The target is a DUF2461 family protein from Pseudomonadota, or possibly one domain of it.

Target sequence: MLVELDIFSGRPNPRWELDERDRAELQRLQAALAPARGAPPEPPGLGYKGFSYGDASGHCRAFQGHVECPDGPLADPSFSVERFLLDRLPAEFAPLRDRIAASLA

The binder is a helical miniprotein of 83 residues.

Starting sequence: MTADELFEEYERLRRYALDLARRYGNLELTRAIMRQLEQDVREYLARHGGGNPAALEIVARSLEDNMAYYRQLEREAEAAAAQ

Folding the sequences together gives this model.
């Protein structure tokens, strides 16, 4: 499963693959989320815009305590999906971790 | 810095990135990336106000970071070509 950290404009974003164990855990976290009652926050035009992830069947975006999927938005008030994906950021992008962590709740 | 000066700076960045891509990279991809950057900057300023000093500083920092990225990419490409 491909994950993209959507944080740059004007140059390539970090991208990496989750192995099967991490993909299954991500699905478990997502399955525990309730539908959001309101519109999810709109990402800014510049800076951190969340994590996108998925496969050919569909893509989701985890941003600001919401997970927006084709089936509709989910509420993630504990930021569990964003934290999970941040924890798996490849070591070559480690300097971005603190910058993004400041944006989580 | 004014919004007009920021778009002048964007044009300098775009020119540099495309010239580098013509020599060492993927020109089509770089054109798409630069178009998206311009769009992102315009959306950001429209949302936060083109006269807002804090918003202008964020855009200026983004353009500066991008220029540094492309200068480093050029240094790496030149080093590789010298081998």
């Amino acid at each position: 499963m491909l994950v993209e950290l959507d944080i740059f404009s004007g140059r390539p974003n970090p991208r990496w693959e989750l192995d099967e164990r991490d993909r299954a855990e991500l699905q478990r976290l997502q399955a525990a989320l309730a539908p959001a009652r309101g519109a999810p926050p709109e990402p800014p035009g510049l800076g951190y815009k969340g994590f996108s992830y998925g496969d050919a069947s569909g893509h989701c975006r985890a941003f600001q305590g919401h997970v927006e999927c084709p089936d509709g938005p989910l509420a993630d008030p504990s930021f569990s999906v964003e934290r999970f994906l941040l924890d798996r950021l490849p070591a070559e992008f480690a300097p971005l971790r603190d910058r993004i962590a400041a944006s989580l709740a | 810095m004014t919004a007009d000066e920021l778009f002048e700076e964007y044009e300098r960045l775009r020119r540099y990135a495309l010239d580098l891509a013509r020599r060492y990279g993927n020109l089509e991809l770089t054109r798409a990336i630069m178009r998206q950057l311009e769009q992102d900057v315009r959306e950001y300023l429209a949302r936060h106000g083109g006269g807002n000093p804090a918003a202008l500083e964020i855009v200026a920092r983004s353009l500066e970071d991008n220029m540094a990225y492309y200068r480093q990419l050029e240094r790496e490409a030149e080093a590789a070509a010298a081998q």

The target's site consists mostly of loops. One stretch runs from Phe8 to Pro12, another includes Glu42 and Pro44 through Gly47, and a helix contributes Arg99. All structures and binding effects described here are computed, not measured. Each variant makes one replacement in the working design, the best sequence so far, and is compared with it.

## Variant 1: Y44F

With Y44F, predicted binding comes out about equal to that of the starting design. The replacement removes the hydroxyl from Tyr44 in binder helix 2 and keeps the ring. Neither sequence can be placed reliably on the target, so there are no contacts to compare. Tyrosine stays.

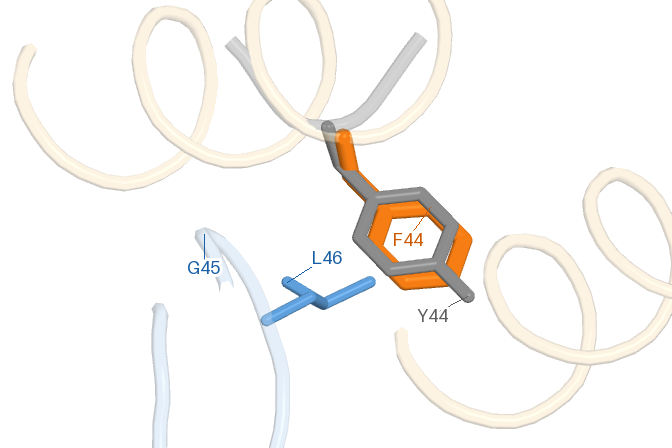
Y44F beside target Gly45 and Leu46, with the old side chain gray, the new one orange and target residues blue. Only one of the repeated predictions is pictured each time, with dashes for its possible hydrogen bonds; some don't hold up in repeat predictions, and the text doesn't count them.

## Variant 2: D40H

In the D40H variant, the binder's predicted hold on the target is weaker. A small carboxylate in helix 2 becomes a larger, mostly neutral imidazole. The binding geometry is uncertain before and after, leaving the loss unexplained, and Asp40 is retained.

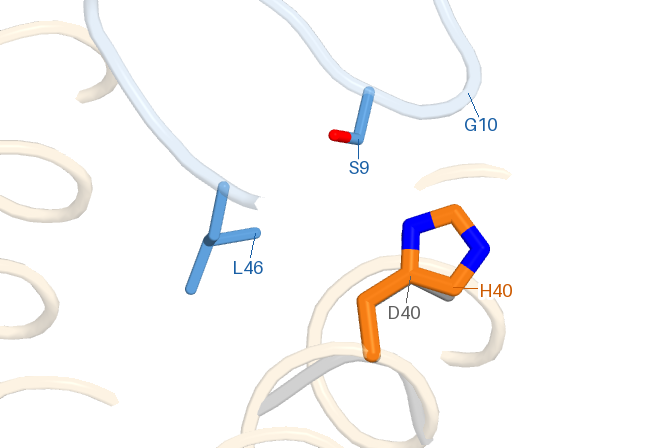
D40H with target Ser9, Gly10 and Leu46, the old binder overlaid on the new pose.

## Variant 3: N66W

As for N66W, the binder is predicted to bind more loosely. A bulky indole replaces a compact hydrogen-bonding amide in helix 3. Neither complex is defined well enough to show whether size or polarity matters, and the replacement is dropped.

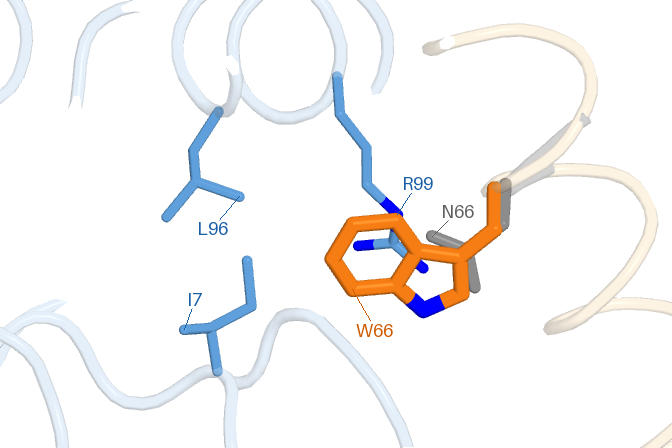
N66W with target Ile7, Leu96 and Arg99, the old binder overlaid on the new pose.

## Variant 4: V59I

For the modelled complex, V59I is an affinity-neutral change. Whereas the starting design has no dependable placement, this variant sets Ile59 of helix 3 against target Leu46. The two aliphatic side chains are chemically compatible, but their contact brings no clear advantage, so Val59 remains.

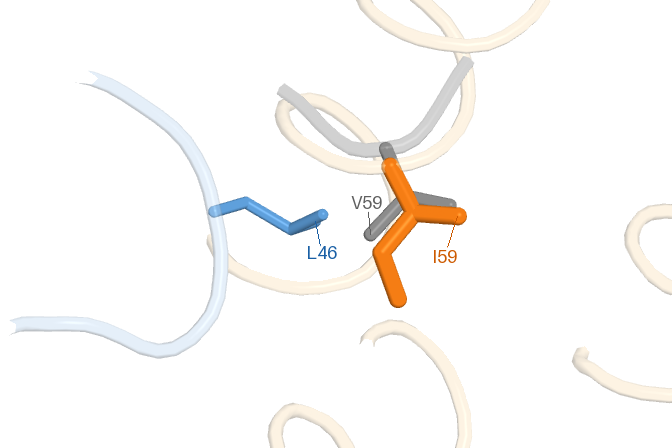
V59I with target Leu46.

## Variant 5: D65M

The computed binding outlook for D65M is negative. Methionine substitutes a flexible, nonpolar chain for a negative charge in helix 3. The charge may be useful, although neither sequence yields trustworthy contacts to confirm this. Asp65 is kept.

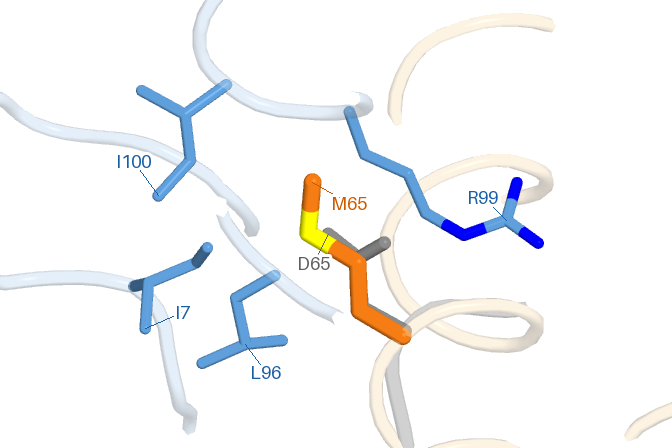
D65M with target Ile7, Leu96, Arg99 and Ile100, the old binder overlaid on the new pose.

## Variant 6: Y44I

One would expect the Y44I variant to bind more weakly than the working design. Its placement remains unresolved. Since phenylalanine is tolerated at this helix 2 position, a plausible inference is that a large, flat ring serves better than a branched aliphatic group. Isoleucine is set aside.

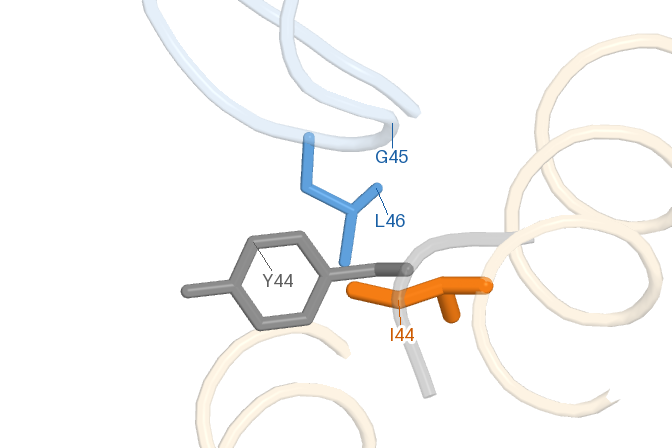
Y44I with target Gly45 and Leu46.

## Variant 7: D65F

With D65F, predicted binding comes out weaker, again without a reliable view of the interface. Both a flexible and an aromatic hydrophobe fare worse than binder Asp65, which suggests a role for its carboxylate or its small size. The starting sequence is still the working design.

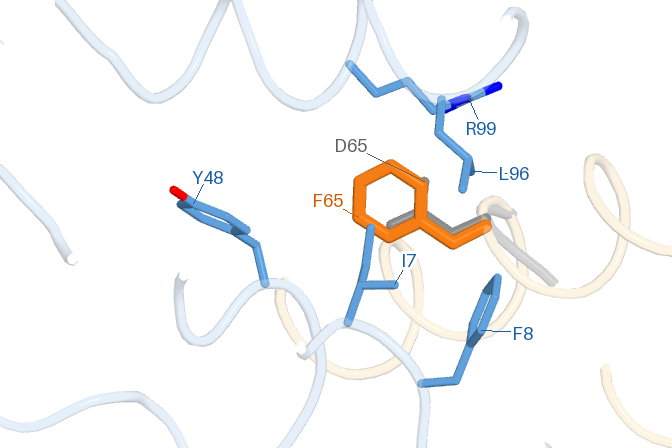
D65F with target Ile7, Phe8, Tyr48, Leu96 and Arg99, the old binder overlaid on the new pose.

## Variant 8: Y70W

In the Y70W variant, the binder's predicted hold is far stronger. The previously uncertain complex becomes well defined, with binder Tyr44 and Ile58 against target Leu46, and binder Arg61 against target Arg99.

Yet Trp70, in helix 3, makes no persistent contact with the target, so direct interactions do not explain the gain. The larger ring may improve packing within the binder and steady the helices that present its binding face. Y70W becomes the working design.

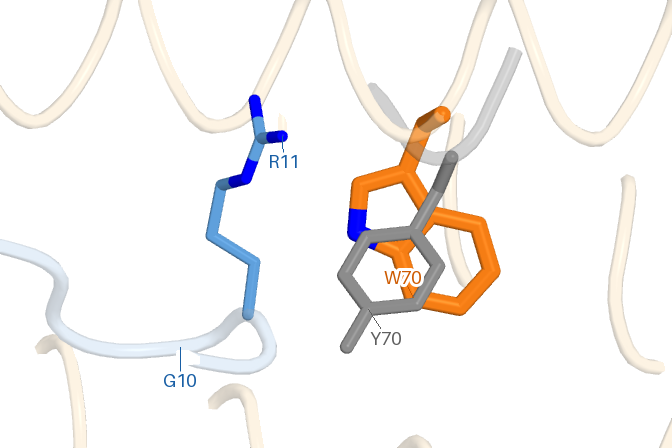
Y70W with target Gly10 and Arg11.

## Variant 9: S62N

As for S62N, the binder is predicted to bind far more loosely. Ser62 in helix 3 only grazes target Ser9 and Leu46, whereas Asn62 rests against Leu46.

Contacts also change elsewhere. Binder Ile33 and Leu37 gain packing against target Pro12 and Gly10, respectively, and binder Asp40 gains a hydrogen bond to target Ser9. Meanwhile, binder Ile58 leaves target Leu46, and binder Arg61 leaves target Arg99. The longer amide appears to shift the binder into an arrangement whose new contacts do not repay those lost. It is not carried forward.

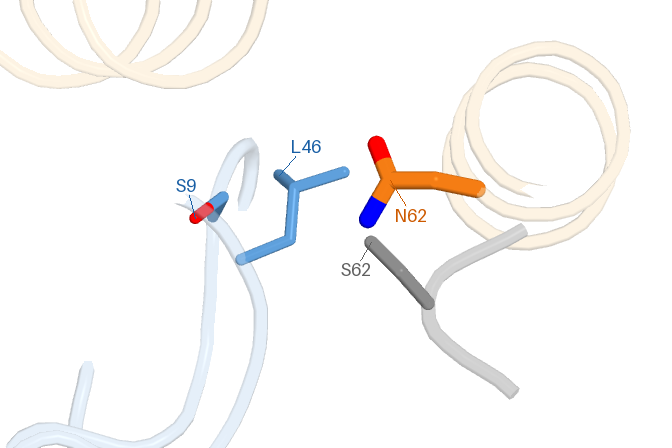
S62N with target Ser9 and Leu46.

## Variant 10: Y44H

For the modelled complex, Y44H is a strongly affinity-reducing change. Binder Tyr44 lies across target Pro44, Gly45 and Leu46, while histidine reaches only Leu46. A proline ring and the accessible backbone of glycine offer a good surface for a broad aromatic group, and the smaller, more polar imidazole probably covers too little of it. Tyr44 stays.

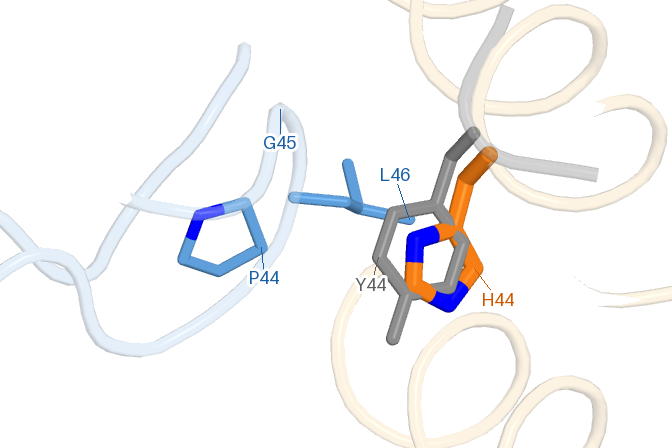
Y44H with target Pro44, Gly45 and Leu46.

## Variant 11: R61K

The computed binding outlook for R61K is sharply negative. Arg61 in binder helix 3 lies against target Arg99 despite their like charges; with lysine, the complex loses its defined geometry. Two arginines can stack through their flat guanidinium groups. Lysine may keep the repulsion while giving up that packing, and the working design retains arginine.

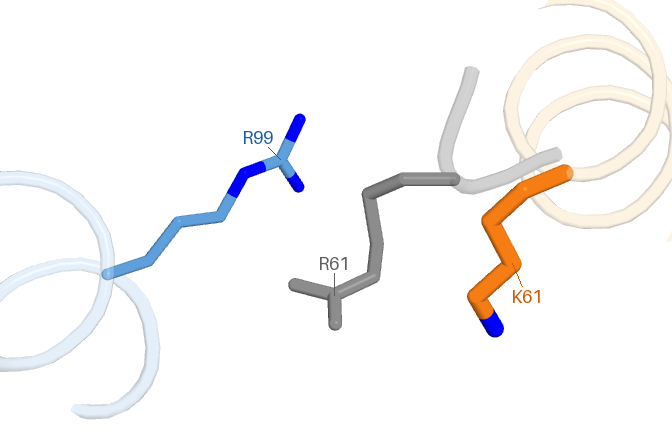
R61K with target Arg99.

## Variant 12: V59Y

One would expect the V59Y variant to bind far more weakly than the working design. Binder Val59 makes only glancing contact with target Leu46, and tyrosine leaves the binder without a reliable placement. Given the tolerance of isoleucine in the starting sequence, there may be room for one more carbon but not for a phenol ring. Valine is kept.

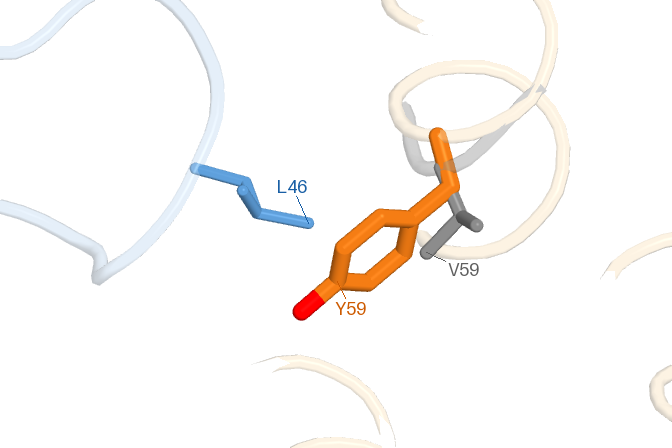
V59Y with target Leu46, the variant overlaid on the earlier design's pose.

## Variant 13: R47K

With R47K, predicted binding comes out much weaker. Arg47 in binder helix 2 brushes target Glu42, Pro43 and Pro44, whereas lysine maintains no contact. Arginine's longer reach toward the acidic Glu42 may matter, but such faint contacts hardly account for so large a loss. Arg47 remains.

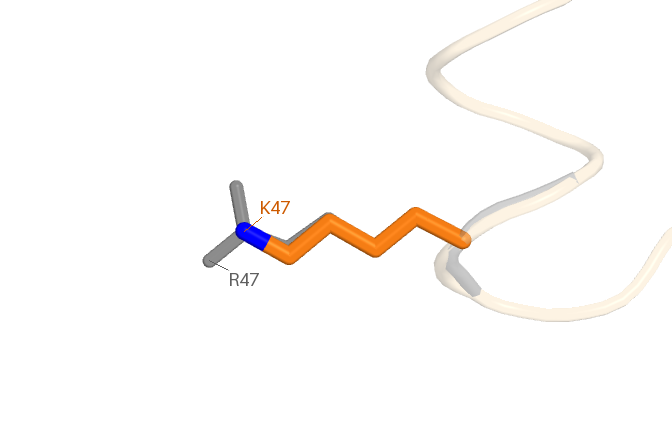
R47K, the old binder overlaid on the new pose, with no target residue near enough to draw.

## Variant 14: S62T

In the S62T variant, the binder's predicted hold is stronger. Like serine, Thr62 lightly touches target Ser9 and Leu46, so no new contact explains the improvement. Threonine keeps the hydroxyl and adds a methyl group, which may fill a little space without the rearrangement seen with asparagine. S62T joins Y70W in the working design.

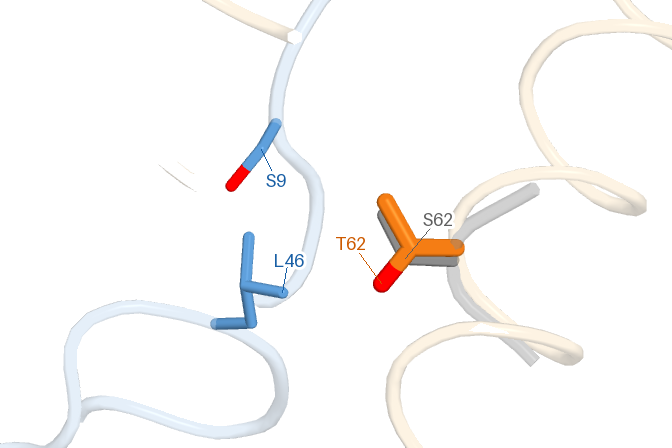
S62T with target Ser9 and Leu46.

## Variant 15: V59E

As for V59E, the binder is predicted to bind far more loosely. Binder Val59 sits at the edge of target Leu46, and with glutamate no dependable complex emerges. A carboxylate is probably costly to shield from water beside this nonpolar side chain. The replacement is discarded.

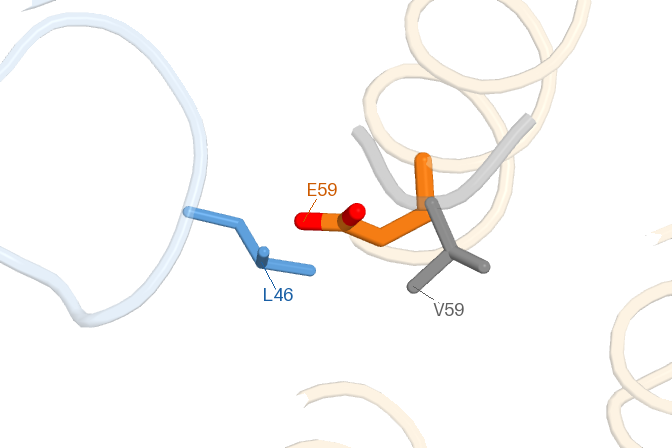
V59E with target Leu46, the variant overlaid on the earlier design's pose.

## Variant 16: I58F

For the modelled complex, I58F is a strongly affinity-reducing change. Ile58 in binder helix 3 nestles against target Leu46, while the phenylalanine variant cannot be positioned with confidence. Both side chains are hydrophobic, so the likely difficulty is the size and shape of the ring. Ile58 stays.

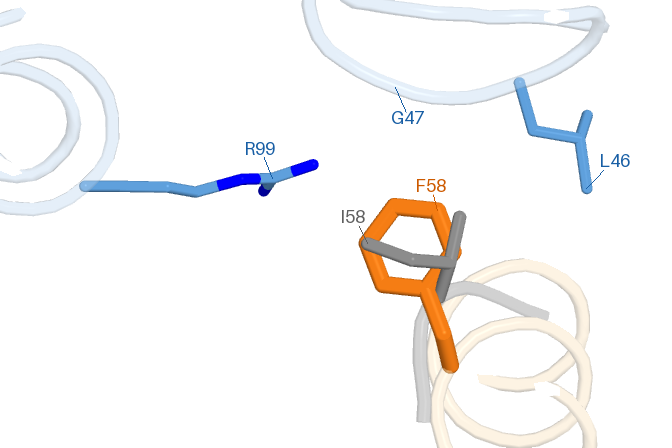
I58F with target Leu46, Gly47 and Arg99.

## The resulting design

The best design is Y70W/S62T, predicted to bind far better than the start, with a confidently modelled interface.

Final sequence: MTADELFEEYERLRRYALDLARRYGNLELTRAIMRQLEQDVREYLARHGGGNPAALEIVARTLEDNMAYWRQLEREAEAAAAQ

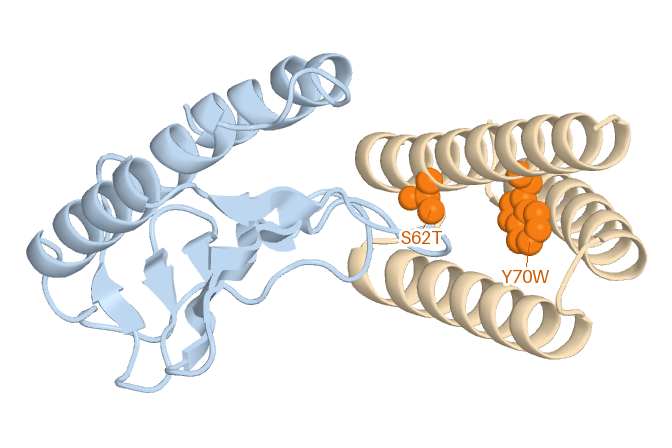
The whole final complex, with the target pale blue, the binder pale orange and the Y70W/S62T side chains as orange spheres.

## What the target asks of a binder

The predictions favor a binder that engages both target loops and Arg99 through helices 2 and 3. Around target Gly45 and Leu46, they favor a broad aromatic ring at binder position 44 and branched aliphatic side chains at 58 and 59.

Along the other loop, binder Ile33 and Leu37 supply nonpolar packing against target Gly10 and Ser9, respectively, and binder Tyr69 covers target Arg11 and Pro12, although no variant tests these three positions. Binder Asn66 hydrogen-bonds to the backbone of target Ser9 and rests on Gly10. Binder Asp65 meets target Phe8, makes a backbone hydrogen bond with Arg11 and forms a salt bridge with Arg99. These polar contacts may explain why bulky hydrophobes at 65 and 66 fare worse in the starting sequence.

The predictions also favor arginine at binder positions 47 and 61, threonine at 62 and tryptophan at 70, whose benefit appears indirect. They disfavor lysine in place of either arginine, histidine at 40, histidine or isoleucine at 44, aromatic bulk at 58 or 59, a negative charge at 59 and asparagine at 62.